Side-chain swaps in a nanobody designed against SepF

The target was the cell division protein SepF: MFGIQMRKKIIELKNTLFGRRKEENEPEEFIEIPPRKEEKTAKILLKYFVMTDFADVKPIVDSLREGYTIALVKIKPLRDKDITELKRAIEKIKKTVSAIGGDVVGIEEDYIIATPGFVGVYRGESEM

The starting nanobody, numbered sequentially like the target, was: EVQLVESGGGLVQPGGSLRLSCAASGFTYILVSEIHWVRRAPGKGEELVARIHALLGETYYADSVKGRFTISADISKNTAYLQMNSLRVEDTAVYYCARVKVTSIGGYLRPIIDHWGQGTLVTVSS

Predicted complex (target, then binder):
């Protein structure tokens, strides 16, 4: 949020230079910031990915490396097409998840969930 | 129609080795699930011996078998293996393989055993 941080710095600078330069005030001048394309305020994103080819692993890994993405990945298309390539793709995802301290779990043979280091996937106790 | 078939059990002397196999049929990709090896010794309950998720590269071993048993899987043969080395009399049991899936139960993701094999007997005796 660069705009907000920039305004804070400008205000701080004015305060330190003049002690209080608020004499020019604005009375009622408050500028209504038009709605921009907003950026969502959520700091953690859940992203859905579909792996059809090995190359689809790159956006998943890139998103995980940013550190704020929970990835839900449909693996069935690549699994059905080329299980060896799927294994290579999963190895890259696991390596990335390990480096960021996250978690990976397979669900129903069709999906995996990969998470950043501050998110765990609850598995419960296995009934054996 | 889904079946898990264990093989490779038998009689072996202490210190010997056996390799168990768990072949799956009726579904194509056993290795996108977890395969567990569970044993039941005479007069005892079930003990999880080892488990593998070959796609995710995750394994687990019970303390009683660490360093002696190795679980592995072959995707092309839809088969999981348990290599048992340095066998002891206390390893005598019927060994079962089981497929475990993470699925939704009661609104939560939980591991559940959805298929069992019929078991293979391992006897370790002089």
């Amino acid at each position: 949020m660069f705009g907000i941080q920039m305004r804070k710095k400008i205000i701080e600078l004015k305060n330190t230079l003049f002690g209080r330069r608020k004499e020019e005030n604005e009375p009622e001048e408050f500028i209504e910031i038009p709605p921009r394309k907003e950026e969502k305020t959520a700091k953690i994103l859940l992203k859905y990915f579909v792996m059809t080819d090995f190359a689809d692993v790159k956006p998943i890994v890139d998103s995980l490396r940013e550190g704020y993405t929970i990835a839900l990945v449909k693996i069935k298309p690549l699994r059905d097409k080329d299980i060896t390539e799927l294994k290579r793709a999963i190895e890259k995802i696991k390596k990335t998840v390990s480096a960021i301290g996250g978690d990976v779990v397979g669900i129903e043979e069709d999906y995996i969930i990969a998470t950043p280091g501050f998110v765990g996937v609850y598995r419960g106790e296995s009934e054996m | 129609e889904v079946q898990l078939v264990e093989s490779g059990g038998g009689l072996v002397q202490p210190g010997g080795s056996l390799r168990l196999s768990c072949a799956a049929s009726g579904f194509t990709y056993i290795l996108v699930s977890e395969i567990h090896w569970v044993r039941r010794a005479p007069g005892k309950g079930e003990e999880l011996v080892a488990r593998i998720h070959a796609l995710l590269g995750e394994t687990y071993y019970a303390d009683s078998v660490k360093g002696r048993f190795t679980i592995s899987a072959d995707i092309s043969k839809n088969t999981a293996y348990l290599q048992m080395n340095s066998l002891r009399v206390e390893d005598t049991a019927v060994y079962y393989c089981a497929r475990v899936k993470v699925t939704s139960i009661g609104g939560y993701l939980r591991p559940i055993i959805d298929h069992w094999g019929q078991g293979t007997l391992v006897t370790v005796s002089s």

All structures and outcomes described here were computed, and none was measured in an experiment.

The first variant made two swaps in the binder's CDR1, Y29F and S33E. The starting design, which served as the initial reference, had no reliable pose, so the old residues had no assignable contacts. The variant ranked lower. It removed a hydroxyl and added a negative charge, but it could not be placed reliably either, leaving the cause unknown.

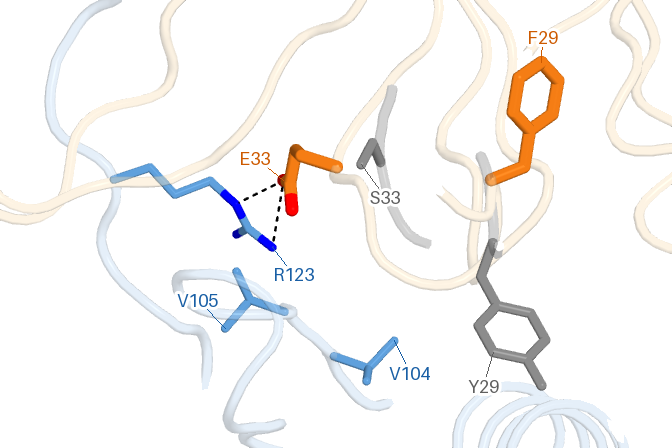
Y29F and S33E are overlaid near target V104, V105 and R123, with old side chains in gray, new ones in orange and target residues in blue. Here and below, any dashes link polar atoms that lie close in one sampled model; the text counts only contacts that most of the models share.

V32Y in CDR1 and L56M in CDR2 replaced two branched aliphatic residues, neither with known contacts, with an aromatic ring and a flexible thioether. By the model, this variant was less likely to bind. No dependable pose emerged to explain why.

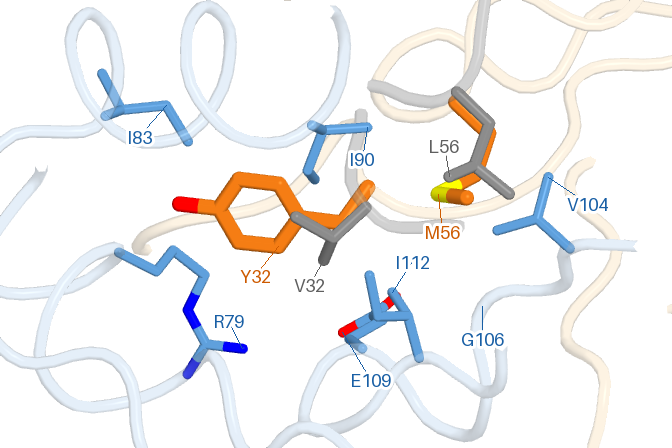
V32Y and L56M are shown with target R79, I83, I90, V104 and E109.

Y29R put a positive charge in CDR1, while L109V shortened a hydrophobic side chain in CDR3. The pair was predicted to be deleterious. The binder's placement was uncertain both before and after, so the loss could not be traced to a contact.

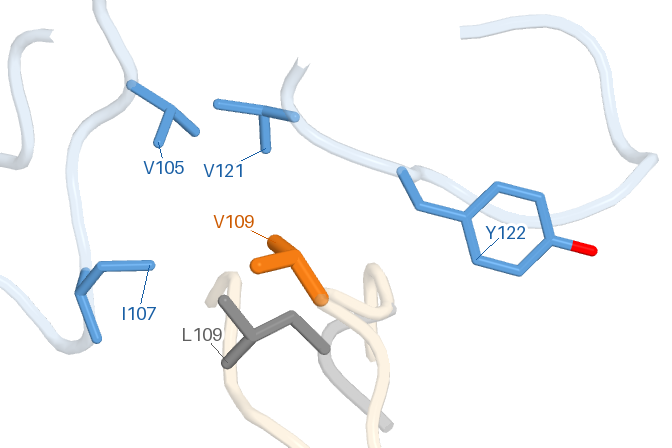
L109V is shown with target V105, I107, V121 and Y122.

V32D in CDR1 and I113N in CDR3 each exchanged a hydrophobic residue for a polar one. The modelled interaction got weaker. Losing nonpolar surface may have mattered, but there was no trustworthy pose against which to check that idea.

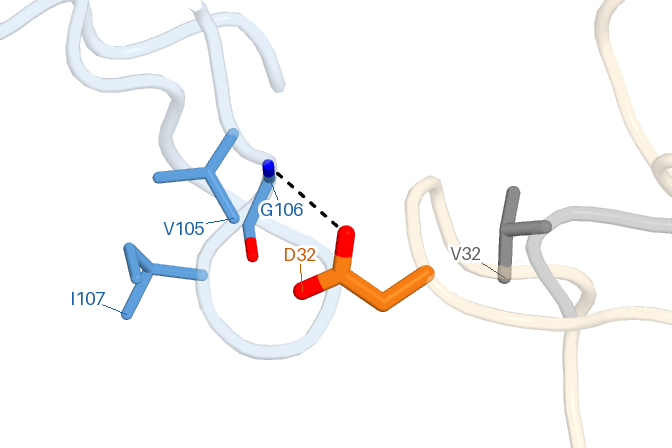
V32D is overlaid near target V105, G106 and I107.

The adjacent CDR3 swaps V102L and T103R added bulk and a positive charge. They were expected to reduce affinity. Again the geometry was too uncertain to interpret, and the starting design remained the reference.

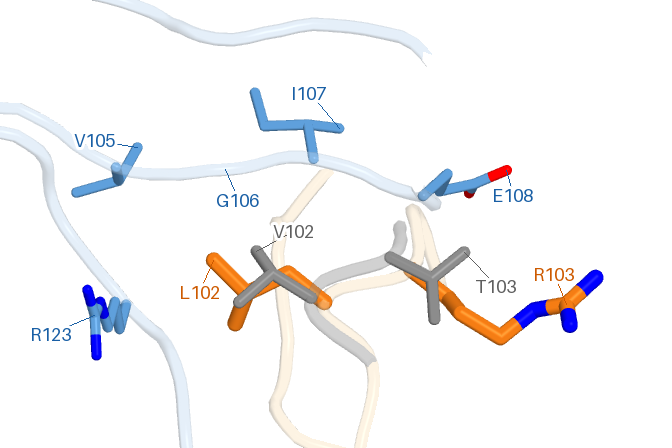
V102L and T103R are shown with target V105, G106, I107, E108 and R123.

G57D gave CDR2 an acidic side chain, and Y108G removed an aromatic ring from CDR3. Neither old residue had known contacts. This variant ranked higher and became the reference, carrying both swaps forward. It also had an interpretable pose. Binder D57 formed a salt bridge with K87 on a target helix, although it lay near the like-charged target E91, and binder G108 only brushed the target loop at Y122, R123 and G124. The new charge pair may have helped, or glycine may have let CDR3 settle where tyrosine could not.

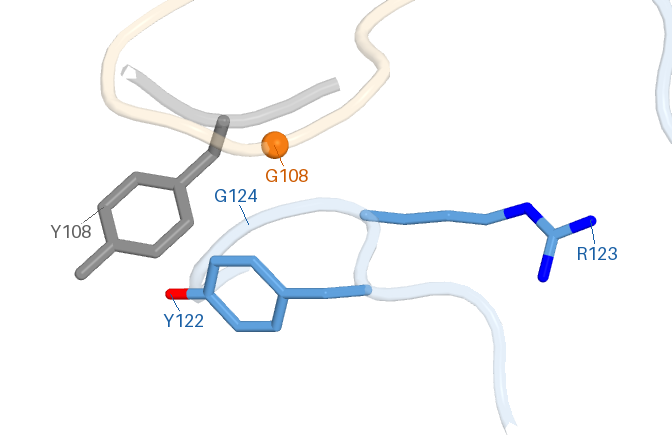
Y108G is shown with target Y122, R123 and G124.

G108R and R110K changed CDR3 beside that same loop, where binder G108 made its slight contacts and R110 grazed target R123, G124 and E125. The modelled interaction weakened, and the reference stood. The new R108 just reached target Y122, and K110 had no stable partner. Between them, binder L109 lost both its packing against target V121 and its backbone hydrogen bond with Y122. Residues with little contact of their own can plausibly matter by keeping a neighbour in position.

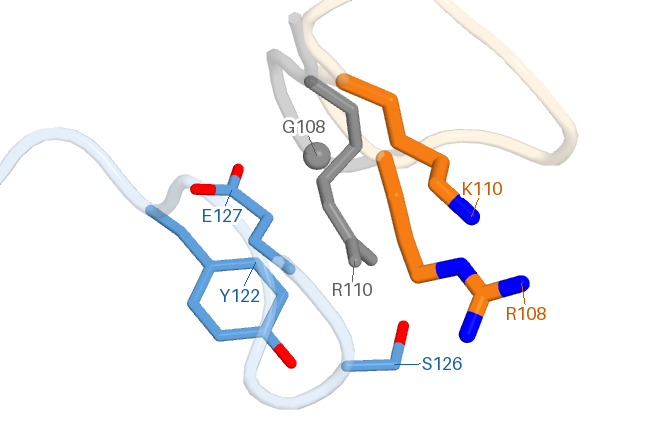
G108R and R110K are overlaid near target Y122, S126 and E127.

S33V in CDR1 was paired with K101L in CDR3. The serine had hydrogen-bonded to target E109, while the lysine had no persistent contact. The model judged this variant more likely to bind, and both swaps entered the reference. V33 now packed against target E109 and L101 against target E108, and binder V32 gained a contact with target I75. Glutamate has methylene groups beneath its charged tip, so nonpolar side chains can rest against an acidic loop. Better packing probably outweighed the lost hydrogen bond, though neither swap could be credited alone.

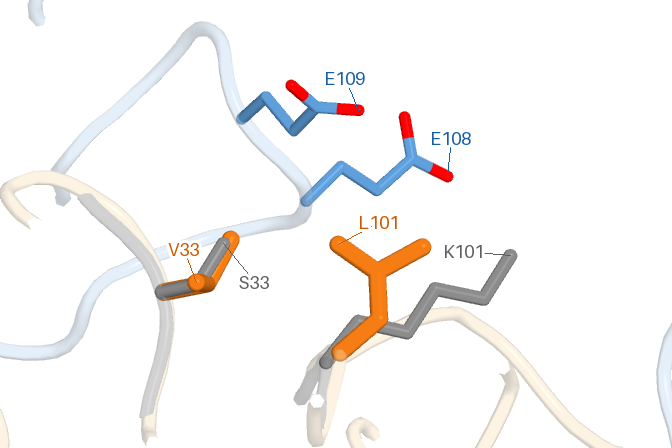
S33V and K101L are overlaid beside target E108 and E109.

L55W in CDR2 and L109Q in CDR3 altered two binder leucines. L55 had sat against the target helix at L86 and I90, and L109 had touched target I107 and V121 while bonding to the backbone of Y122. The variant ranked far lower and no longer had a reliable pose. Tryptophan may have been too large for the helical patch, or glutamine too polar for its hydrophobic neighbours, or both.

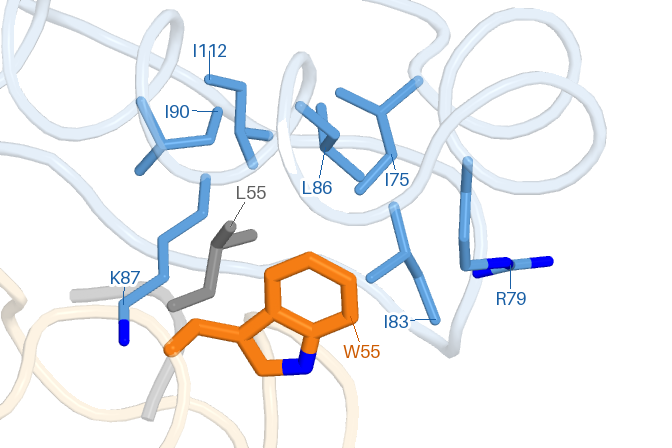
L55W is shown with target I83, L86, K87 and I90.

A54Q and L56D both fell in CDR2. A54 had made a backbone hydrogen bond to target K87. L56 had made one to target K94 and had packed against K94 and the strand residues V104 and V105. The swaps were predicted to be strongly deleterious. The pose shifted, leaving Q54 and D56 in only glancing contact with target K94. Binder L55 moved from target L86 to K94 and V105, binder V32 lost target R79 and E109, and the binder's own I75 met target K87. A carboxylate was probably a poor match for the two valines, and the larger glutamine may have added crowding.

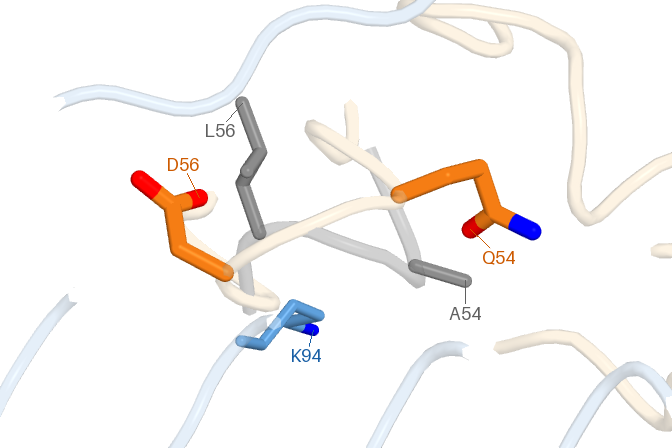
A54Q and L56D are overlaid near target K94.

Y29W in CDR1 came with I112M in CDR3. The tyrosine had rested on target R79 and I83, and the isoleucine on target I11. This variant was less likely to bind, by the model. W29 kept only I83, M112 had no lasting contact, and binder V32 and L56 lost target I75 and V104, respectively. The larger ring apparently bought no extra packing, though the methionine could equally have caused the decline.

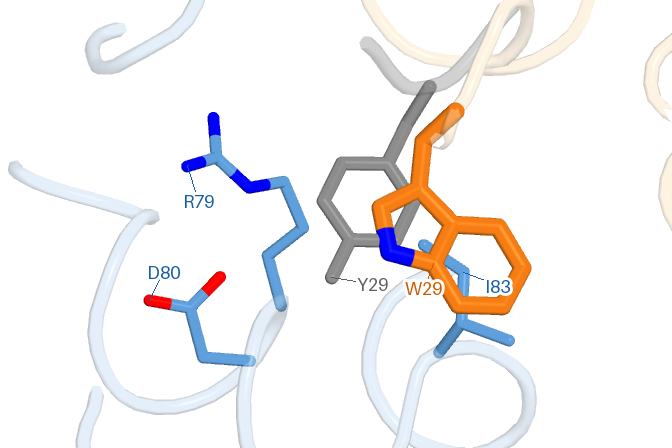
Y29W is shown with target R79, D80 and I83.

L56K and E58K placed two lysines in CDR2. Binder L56 had lain against target K94, V104 and V105, with its backbone hydrogen-bonded to K94, and binder E58 had formed a salt bridge with that same lysine. The modelled interaction became much weaker, and the variant could not be placed with any certainty. Repulsion from target K94 and the loss of leucine's nonpolar packing were both plausible causes, but without a pose neither could be confirmed.

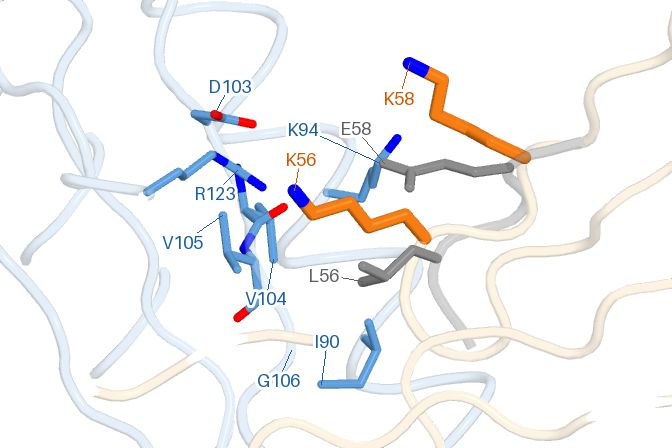
L56K and E58K are laid onto the reference pose near target I90, K94, V104 and V105.

Y29S removed the CDR1 ring that lay on target R79 and I83, and D57G undid the earlier CDR2 swap that had provided a salt bridge to target K87. Together they were predicted to be about neutral, so the reference kept Y29 and D57. S29 only skimmed I83, G57 had no steady partner, and binder V32 lost target I75, while binder R110 gained a hydrogen bond to the backbone of target R123. Unless opposing effects cancelled, neither the ring nor the salt bridge was essential. That hinted, without proving it, that Y108G had mattered more than G57D in their joint gain.

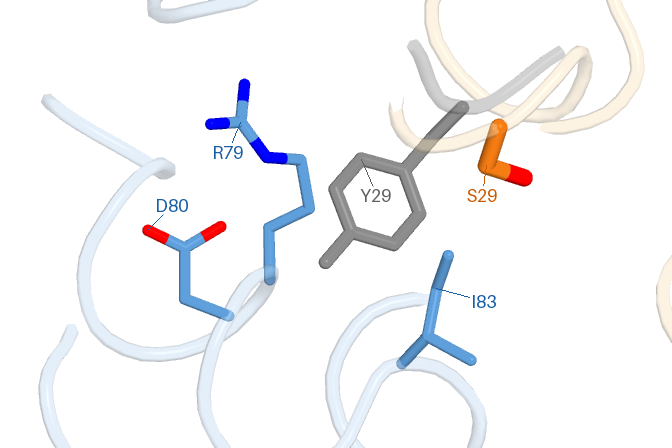
Y29S is shown with target R79, D80 and I83.

V32W enlarged a CDR1 residue that had touched target I75, R79 and E109, while L56E put an acid in place of the CDR2 leucine beside target K94, V104 and V105. The pair was expected to reduce affinity sharply. The binder shifted, with W32 now lying against target I90, G106 and I112 and hydrogen-bonding to the backbone of E108. E56 formed a salt bridge with target K94, but binder Y29 lost target R79 and I83, and binder L31 also lost I83. The bulky ring may have displaced CDR1, and the new charge pair apparently could not make up for the lost packing.

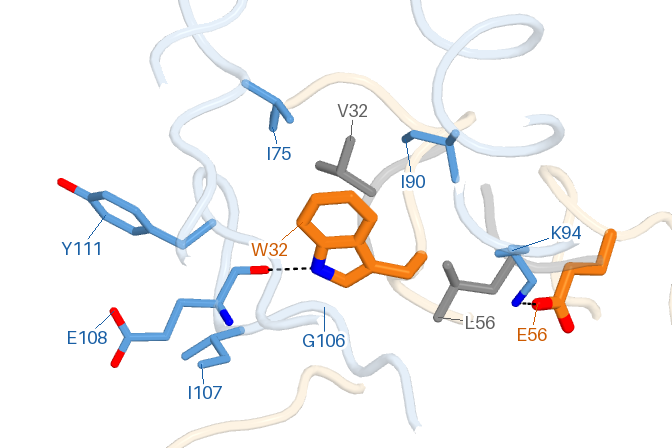
V32W and L56E are shown with target I75, I90, K94, G106 and E108.

L31A trimmed a CDR1 leucine that had rested on target I83, and L56K again set a lysine at the position facing target K94, V104 and V105, this time with binder E58 retained. By the model, the variant was far less likely to bind. A31 had no stable contact, and K56 kept the backbone hydrogen bond to target K94 but none of the leucine's packing. Binder L55 gained target K87, while binder V32 lost target I75. Each swap removed a hydrophobic contact, and either loss could have accounted for the drop.

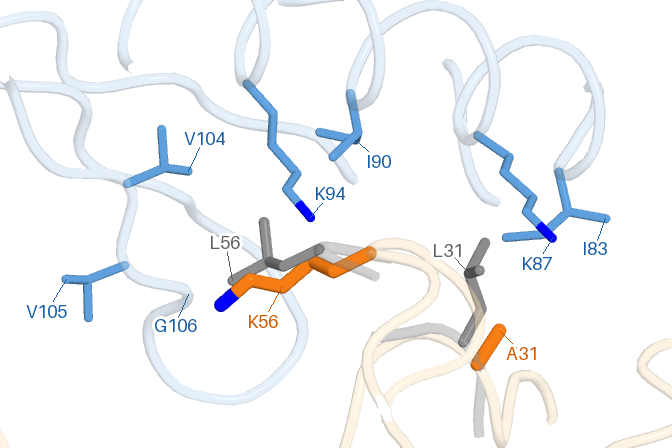
L31A and L56K are shown with target I83, K87, K94, V104 and V105.

Y29H in CDR1 was combined with S104P in CDR3. The tyrosine had covered target R79 and I83, whereas the serine had only grazed target L13. This variant ranked higher, and both swaps were kept. H29 stayed against target I83, and binder P104 packed against target I107 and E108. Binder T103 gave up its hydrogen bond and packing with target E108, and binder V32 lost target I75. Proline may have helped by stiffening CDR3 and adding nonpolar surface, though its effect could not be separated from the histidine's.

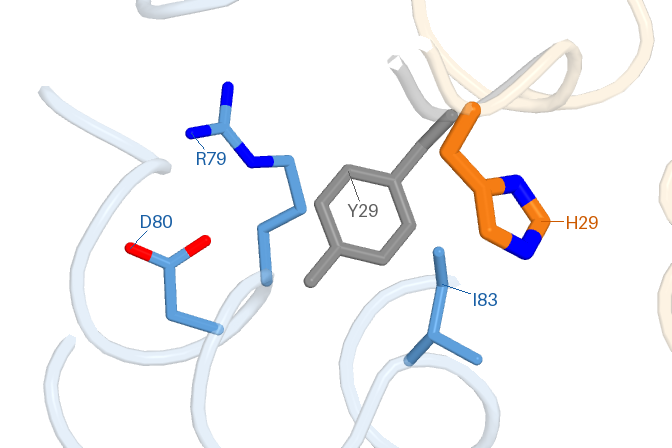
Y29H is shown with target R79, D80 and I83.

That variant was the best overall, carrying Y29H, S33V, G57D, K101L, S104P and Y108G. It ranked far higher than the start, and its interface was predicted with moderate confidence. Its sequence was: EVQLVESGGGLVQPGGSLRLSCAASGFTHILVVEIHWVRRAPGKGEELVARIHALLDETYYADSVKGRFTISADISKNTAYLQMNSLRVEDTAVYYCARVLVTPIGGGLRPIIDHWGQGTLVTVSS

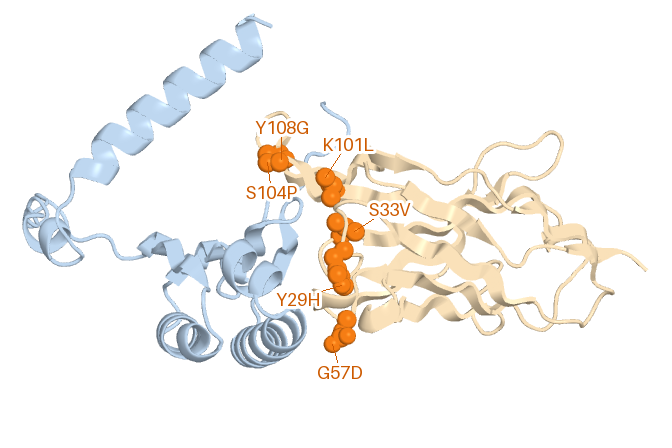
The final complex is shown with the target in pale blue, the binder in pale orange and the side chains that differ from the start as orange spheres.

Taken together, the predictions favored medium-sized aliphatic side chains against this target's helix and neighbouring strand, although paired swaps left each residue's share uncertain. In CDR2, binder L55 covered target L86, K87 and I90, and binder L56 covered target V104 and V105. Every variant that replaced L56 ranked lower, and far lower when the replacement was charged. In CDR1, binder L31 lay on target I83 and K87, and binder V32 on target R79 and E109. In CDR3, binder L109 sat on target I107 and V121, with backbone hydrogen bonds joining it to target Y122 and binder V102 to target E108.

Around the target's E108 and E109, the model favored nonpolar packing from binder V33, L101 and P104, alongside a salt bridge from binder R99 to E109. Acids at binder positions 57 and 58 matched target K87 and K94, though the first seemed dispensable. Binder position 29 appeared not to need a large ring, and position 108 fared best as glycine. The predictions argued against charge at binder position 56, a positive charge at 58, large aromatics at 32 or 55, a shortened side chain at 31, and a smaller or polar residue at 109.